Q: The target is the PRC barrel domain of ribosome maturation factor RimM from Bacteroides fragilis: PGELSWDFFVGFRVEDVRHGALGKVTDVDTSTVNTLFVVDRDGDELLIPAQEELIAGIDQKHKIITVDLPEGL

The starting minibinder is: MASFTLTLKDGVTATGEVVESDEGYKGELTVVAANGDLLFVADLRKDDDGEYTLVFDMRKSKDFWAAADAIKEADDAVVQRLAALVEAQ

Backbone model:
Amino acid sequence: PGELSWDFFVGFRVEDVRHGALGKVTDVDTSTVNTLFVVDRDGDELLIPAQEELIAGIDQKHKIITVDLPEGL
Amino acid sequence: MASFTLTLKDGVTATGEVVESDEGYKGELTVVAANGDLLFVADLRKDDDGEYTLVFDMRKSKDFWAAADAIKEADDAVVQRLAALVEAQ
């Protein structure tokens, strides 16, 4: 891949196709093989899988990433 | 139908088109890799400030990180080129 990694999305707001706004990515956790977005949702921490197949869309100008999360999350 | 084609880095090709919809004319950008694989489609949209932007649809992408690199290259010049085409309709 090019110069980008999951850390590129720190500072982006996350929106889910079904649940709407989930919060802002404050960090990316790479401590395991399963990379996670650390998302601040009104002071609560939400962990969202950073996986290519879950990314539905990107709005780079407004720093929004749209995800399609499995049900139950 | 109005359109343009640009060659980006590494043989990636961007095609901007004006398409007719129920809501009038809209701009679309389609970006493919040198081998023909779809990287992304983007819709030209006006934001709340009235400025044009691209919203990138990643769902059918064949190569996420190549698409992300190409998004970085789909800068203001591409946006303005497509916007001018839409406004000429």
């Amino acid at each position: 891949p090019g110069e980008l990694s999951w850390d590129f999305f720190v500072g982006f707001r996350v929106e889910d196709v079904r649940h709407g706004a989930l919060g802002k990515v404050t960090d990316v956790d790479t401590s395991t093989v399963n990379t996670l977005f650390v998302v601040d949702r009104d002071g609560d921490e939400l962990l969202i899988p950073a996986q290519e197949e879950l990314i539905a869309g990107i709005d780079q100008k407004h720093k929004i990433i749209t995800v399609d999360l499995p049900e139950g999350l | 139908m109005a359109s343009f084609t640009l060659t980006l880095k590494d043989g990636v090709t961007a095609t901007g088109e004006v398409v007719e919809s129920d809501e009038g004319y809209k701009g679309e950008l389609t970006v493919v890799a040198a081998n023909g694989d779809l990287l992304f489609v983007a819709d030209l949209r006006k934001d709340d400030d009235g400025e044009y932007t691209l919203v990138f649809d990643m769902r059918k992408s064949k190569d996420f990180w190549a698409a992300a690199d190409a998004i970085k290259e789909a800068d203001d010049a591409v946006v303005q080129r497509l916007a001018a085409l839409v406004e000429a309709q």

A: Every structure and effect here comes from computer prediction, with nothing measured in a lab.

Q: Does the binder swap A74I make a stronger binder, a weaker one, or no change?

A: No change is predicted. Neither alanine nor isoleucine at this loop position keeps in touch with the target, and the starting design stays.

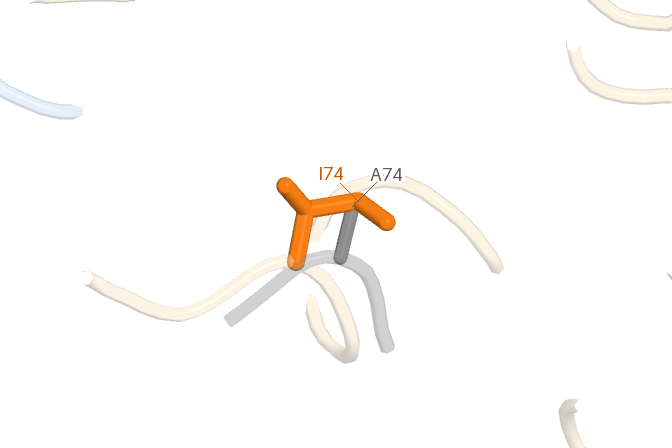
A74I, with the old side chain gray and the new one orange; target residues, blue in close-ups, are too distant to appear. Here and below, any dashes link polar atoms that lie close in one sampled model; the text goes by what most predictions agree on, which may be fewer bonds.

Q: How would binding shift if the binder took on L54E?

A: It would probably not shift, so L54 stays. On strand 5, leucine grazes target D59, and glutamate grazes I58 and D59. Binder D47, E51 and T53 lose their contacts with target K61, at no apparent cost.

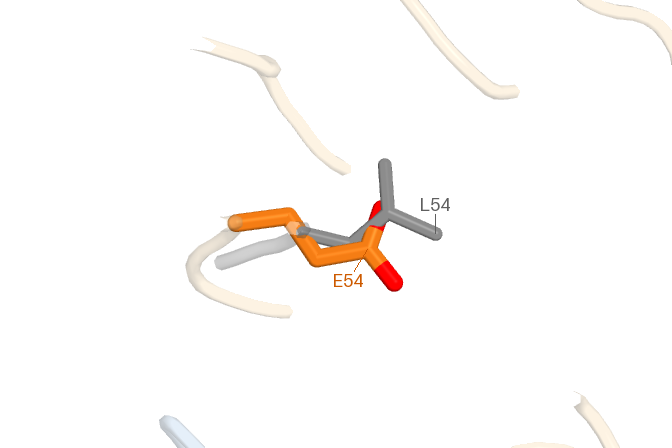
L54E, with no target residue near enough to draw.

Q: Is F64N harmful or helpful?

A: Harmful, by prediction. F64, on helix 1, nestles against target W6, F9, E52 and I55, while the mutant cannot be placed reliably. A small polar amide is presumably a poor substitute for a ring on this largely hydrophobic patch.

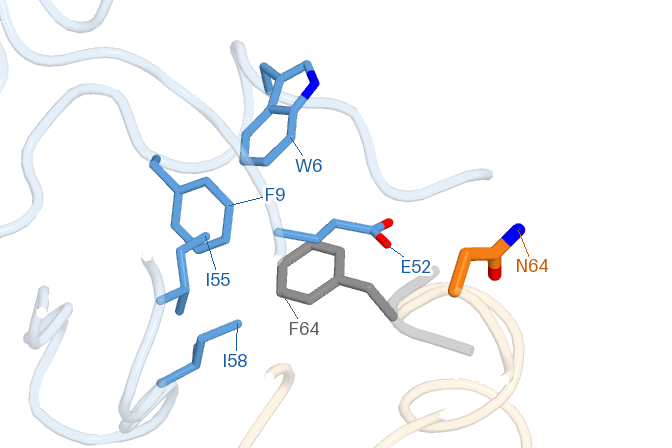
F64N with target W6, F9, E52, I55 and I58.

Q: How does T53S+A74I affect the bound state?

A: It is predicted to be stabilised, making this the best design so far. On strand 5, threonine rests against target K61 and H62, serine against K61 alone. Position 74 still has no lasting contact. Since A74I alone is neutral, T53S probably drives the gain, though the contacts don't show why. Both swaps carry forward.

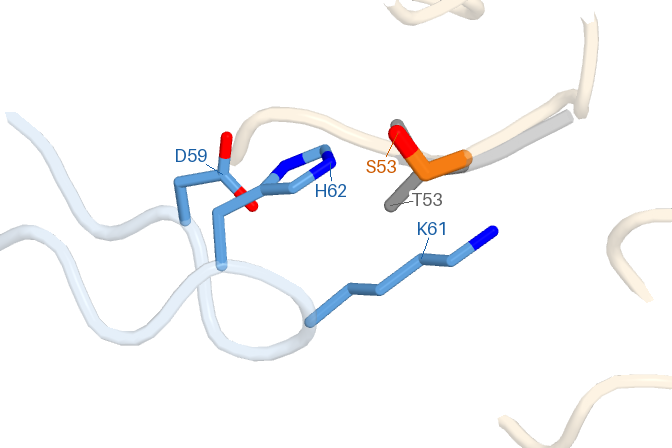
T53S with target D59, K61 and H62.

Q: Where does D47I fall: stronger, weaker or unchanged?

A: Weaker, in the prediction. D47, on strand 4, forms a salt bridge with target K61 and a hydrogen bond to H62. An isoleucine side chain can make neither, which may be why the mutant's placement is uncertain.

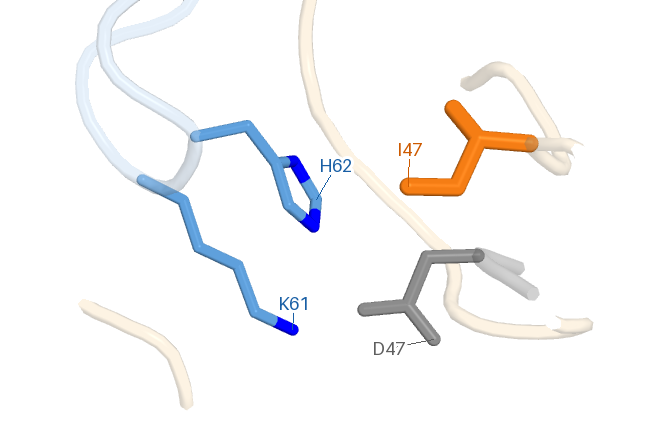
D47I with target K61 and H62.

Q: What would F56R do to binding?

A: It is expected to weaken. Both residues pair their strand 5 backbone with that of target I58, but only phenylalanine also packs against it. A long, charged side chain may be hard to accommodate beside that hydrophobic residue.

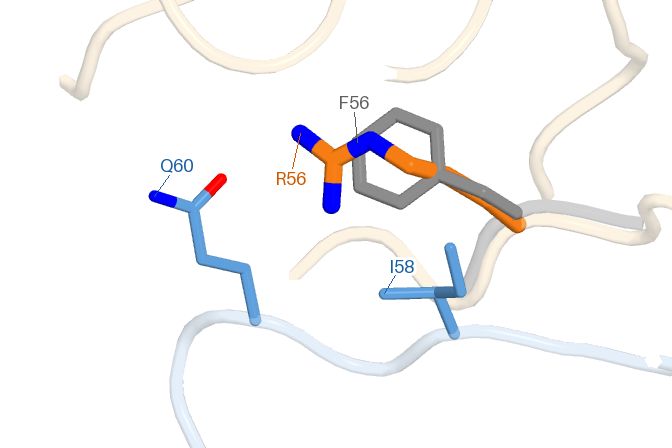
F56R with target I58 and Q60.

Q: Does M58L help or harm?

A: It harms predicted binding badly. The binder's loop residue M58 lies across target I55, A56, G57 and I58, with a backbone hydrogen bond to A56. With leucine, no trustworthy arrangement emerges. In this design, the fit may depend on methionine's flexible, unbranched chain.

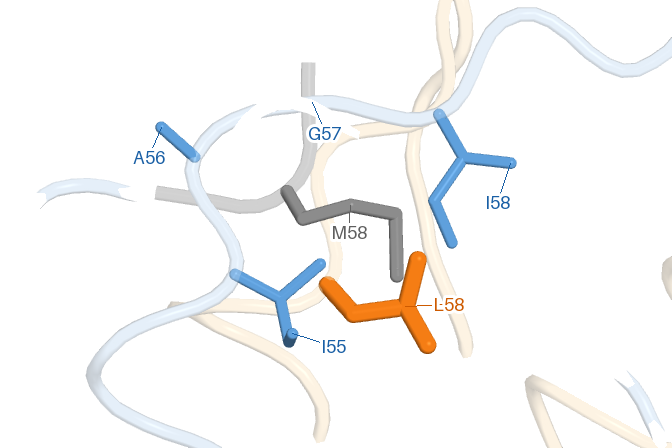
M58L with target I55, A56, G57 and I58.

Q: What is the impact of D57N+W65A on the bound state?

A: The modelled complex is destabilised. D57, on strand 5, only brushes target A56, while W65, on helix 1, covers target L4, S5 and W6 and hydrogen-bonds to E52. The mutant has no dependable placement, and neither swap can be singled out.

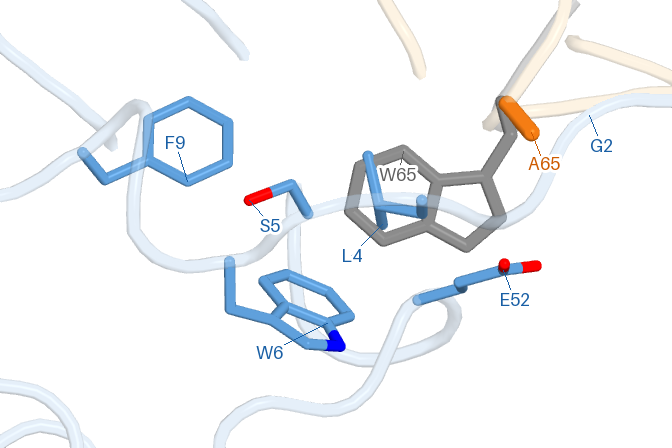
W65A with target G2, L4, S5, W6, F9 and E52.

Q: Is the D57S mutant stronger, weaker or the same?

A: It is computed to be weaker. Aspartate hardly reaches target A56, yet serine leaves the binder's position in doubt. So slight a contact doesn't explain the loss.

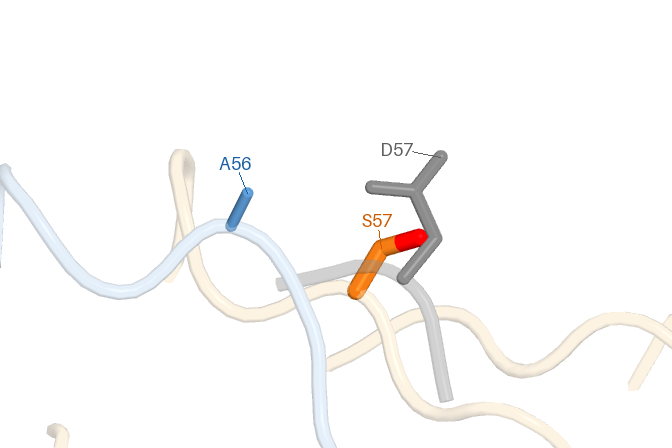
D57S with target A56.

Q: How would binding respond to V55I?

A: Predicted binding weakens. On strand 5, valine skims target I58 and D59. Isoleucine presses against D59, while binder M58 loses its packing on target A56 and G57. The extra methyl group may nudge the paired strands out of their fit.

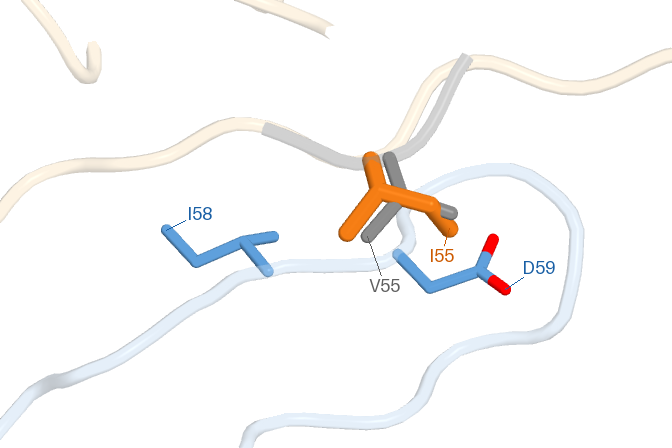
V55I with target I58 and D59.

Q: Is M58F helpful or harmful?

A: Very harmful, the prediction suggests. Methionine's contacts along target I55 to I58 give way to an unresolved binding arrangement. A rigid ring may not fit there, however hydrophobic it is. The best design so far remains T53S+A74I.

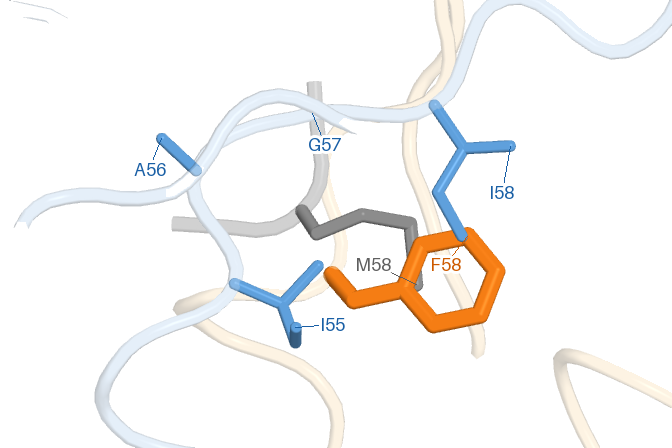
M58F with target I55, A56, G57 and I58.

Q: How would you characterise the bound state with W65D?

A: It is computed to be stabilised, and the swap is kept. Tryptophan's contacts with target L4, S5, W6 and E52 disappear, and aspartate sits near the like charge of target E3, which hardly explains a gain.

The interface also rearranges. Binder E51, V55 and D57 gain packing on target K61, G57 and A56 respectively, while binder M58 loses its backbone bond to A56 and its packing on A56 and G57. Removing the bulky ring may let the binder settle differently.

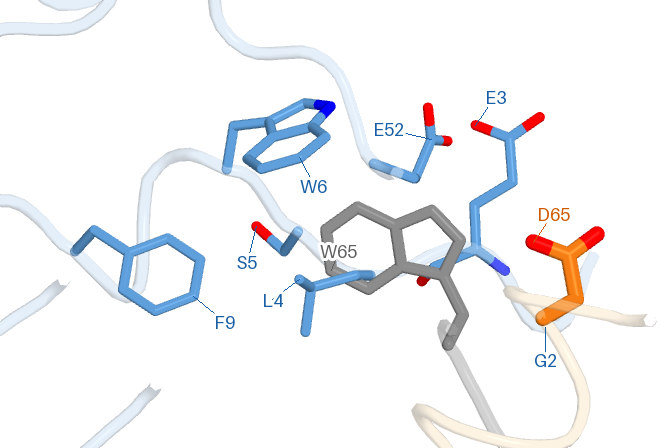
W65D with target G2, E3, L4, S5, W6, F9 and E52.

Q: How would you sort A68M: stronger, weaker or no change?

A: Stronger, by prediction, so it joins the best design so far. On helix 1, alanine touches target L4, whereas methionine reaches F8 and F9. Its long, nonpolar chain plausibly suits those aromatic rings. Binder D65 also no longer sits close to target E3, which may contribute.

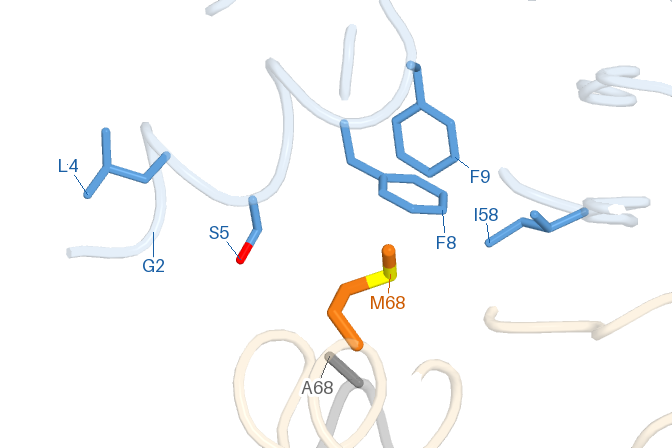
A68M with target G2, L4, S5, F8, F9 and I58.

Q: How would binding shift with D65A?

A: It would likely weaken, going by the prediction. D65 now hydrogen-bonds to target S5, while alanine merely grazes G2. Binder M68 gains contact with target I58, but binder S53 loses its hydrogen bond to target D59, and binder R59 its packing on target E53. Aspartate seems to offer more than smaller size.

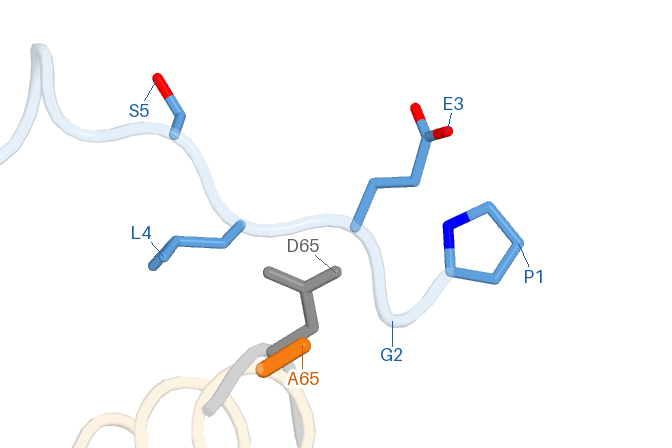
D65A with target P1, G2, E3, L4 and S5.

Q: Is D57N harmful or helpful as a single swap?

A: Harmful, as modelled. Aspartate now packs against target A56, which asparagine scarcely meets. Binder M58 moves its backbone bond from target I55 to A56, binder S53 and V55 lose contacts with target D59 and G57, and binder D65 nears the like charge of target E52. Aspartate may help maintain the alignment of the whole strand.

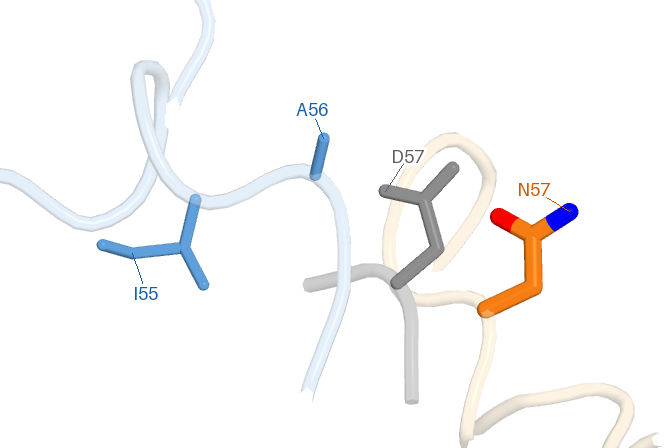
D57N with target I55 and A56.

Q: What does D65S do to the bound state?

A: It is predicted to be destabilised, so D65 stays. Serine hydrogen-bonds to the backbone of target G2, replacing the bond to S5. With alanine also falling short, aspartate's particular reach or charge appears to matter.

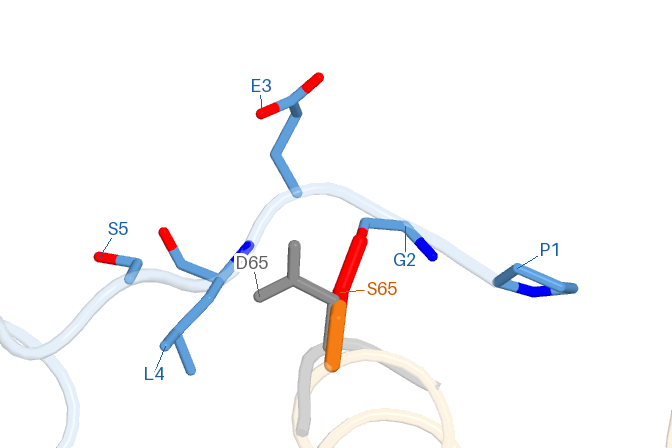
D65S with target P1, G2, E3, L4 and S5.

Q: Does F56A give a stronger, weaker or unchanged binder?

A: A stronger one is predicted, and it becomes the best design so far. Alanine gives up the ring's packing on target I58 and Q60 but keeps the backbone bond to I58. Binder I71 and I74 gain backbone hydrogen bonds to target Q60, and binder K72 meets target F8, although binder R59 loses a backbone bond to target I55. A small side chain may let neighbouring parts of the binder close in, as bulky phenylalanine or arginine would not.

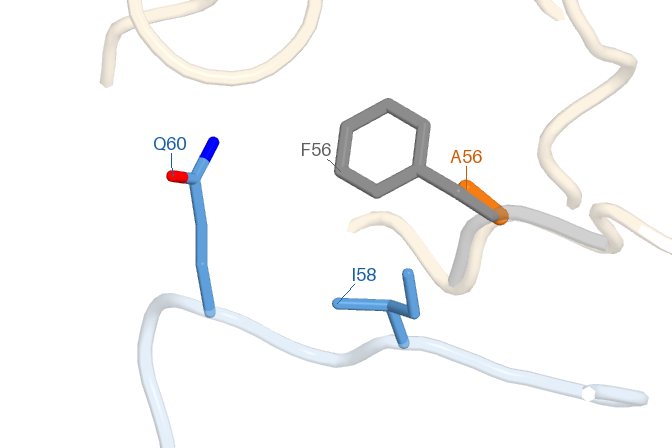
F56A with target I58 and Q60.

Q: How would binding shift if this design took on M58L?

A: No real shift is expected, and M58 stays. Leucine reproduces methionine's backbone bond to target I55 and its packing on I55 and I58, though binder I71 loses packing on target Q60. The same swap is very costly when M58 also spans target A56 and G57, so the rearranged interface seems more tolerant.

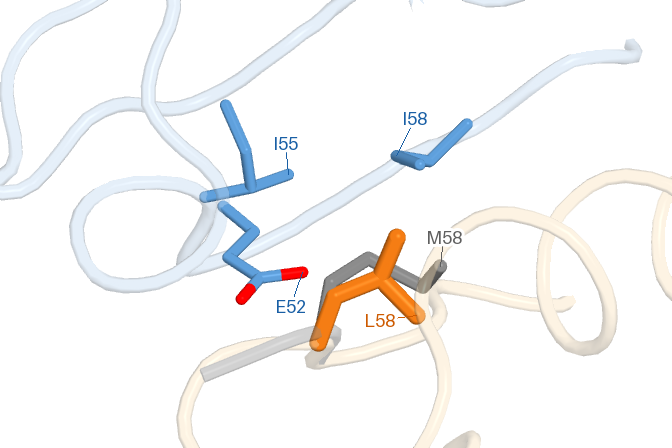
M58L with target E52, I55 and I58.

Q: Does R59K harm or help?

A: It harms computed binding. In the binder's loop, arginine lies along target E53, L54, I55 and A56 and forms a salt bridge with D68. Lysine keeps only the bridge and the A56 contact. Binder V55 and D57 lose packing, and M58 moves its backbone bond from target I55 to A56, although binder I71 gains contact with target I58. Arginine's broad, flat tip apparently supplies something that charge alone cannot.

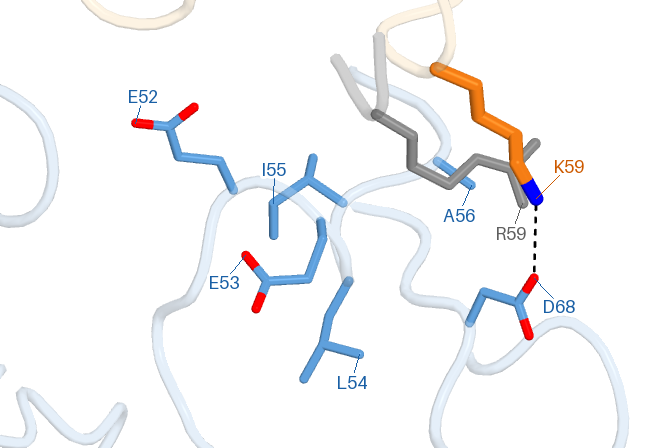
R59K with target E52, E53, L54, I55, A56 and D68.

Q: Which design comes out best overall?

A: The one carrying T53S+F56A+W65D+A68M+A74I, predicted to bind far better than the start, with a confidently modelled interface: MASFTLTLKDGVTATGEVVESDEGYKGELTVVAANGDLLFVADLRKDDDGEYSLVADMRKSKDFDAAMDAIKEIDDAVVQRLAALVEAQ

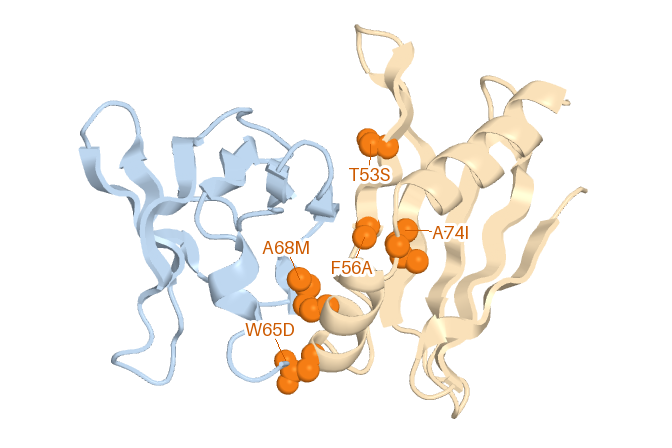
The final complex, with the target pale blue, the binder pale orange and side chains that differ from the start as orange spheres.

Q: What does this target want from a binder?

A: The predictions favor a strand and loop running along target I55 to D59, with backbone hydrogen bonds from binder positions 56 and 58. On the binder, they prefer valine at 55, small alanine at 56, aspartate at 57 and arginine at 59. Methionine is the safest choice at 58, with leucine tolerated only in the rearranged interface.

On helix 1, they favor hydrophobic F64 and M68 against the target's W6, F8 and F9 patch, and aspartate at 65 bonding to target S5. Around target D59, K61 and H62, they favor polar and acidic partners, notably binder S53 and D47.

They disfavor a hydrophobic replacement at binder position 47, extra bulk at 55 or 56, a ring at 58 and a small polar residue at 64. Even conservative swaps such as D57N and R59K cost predicted binding, so each is best judged within the design that will carry it.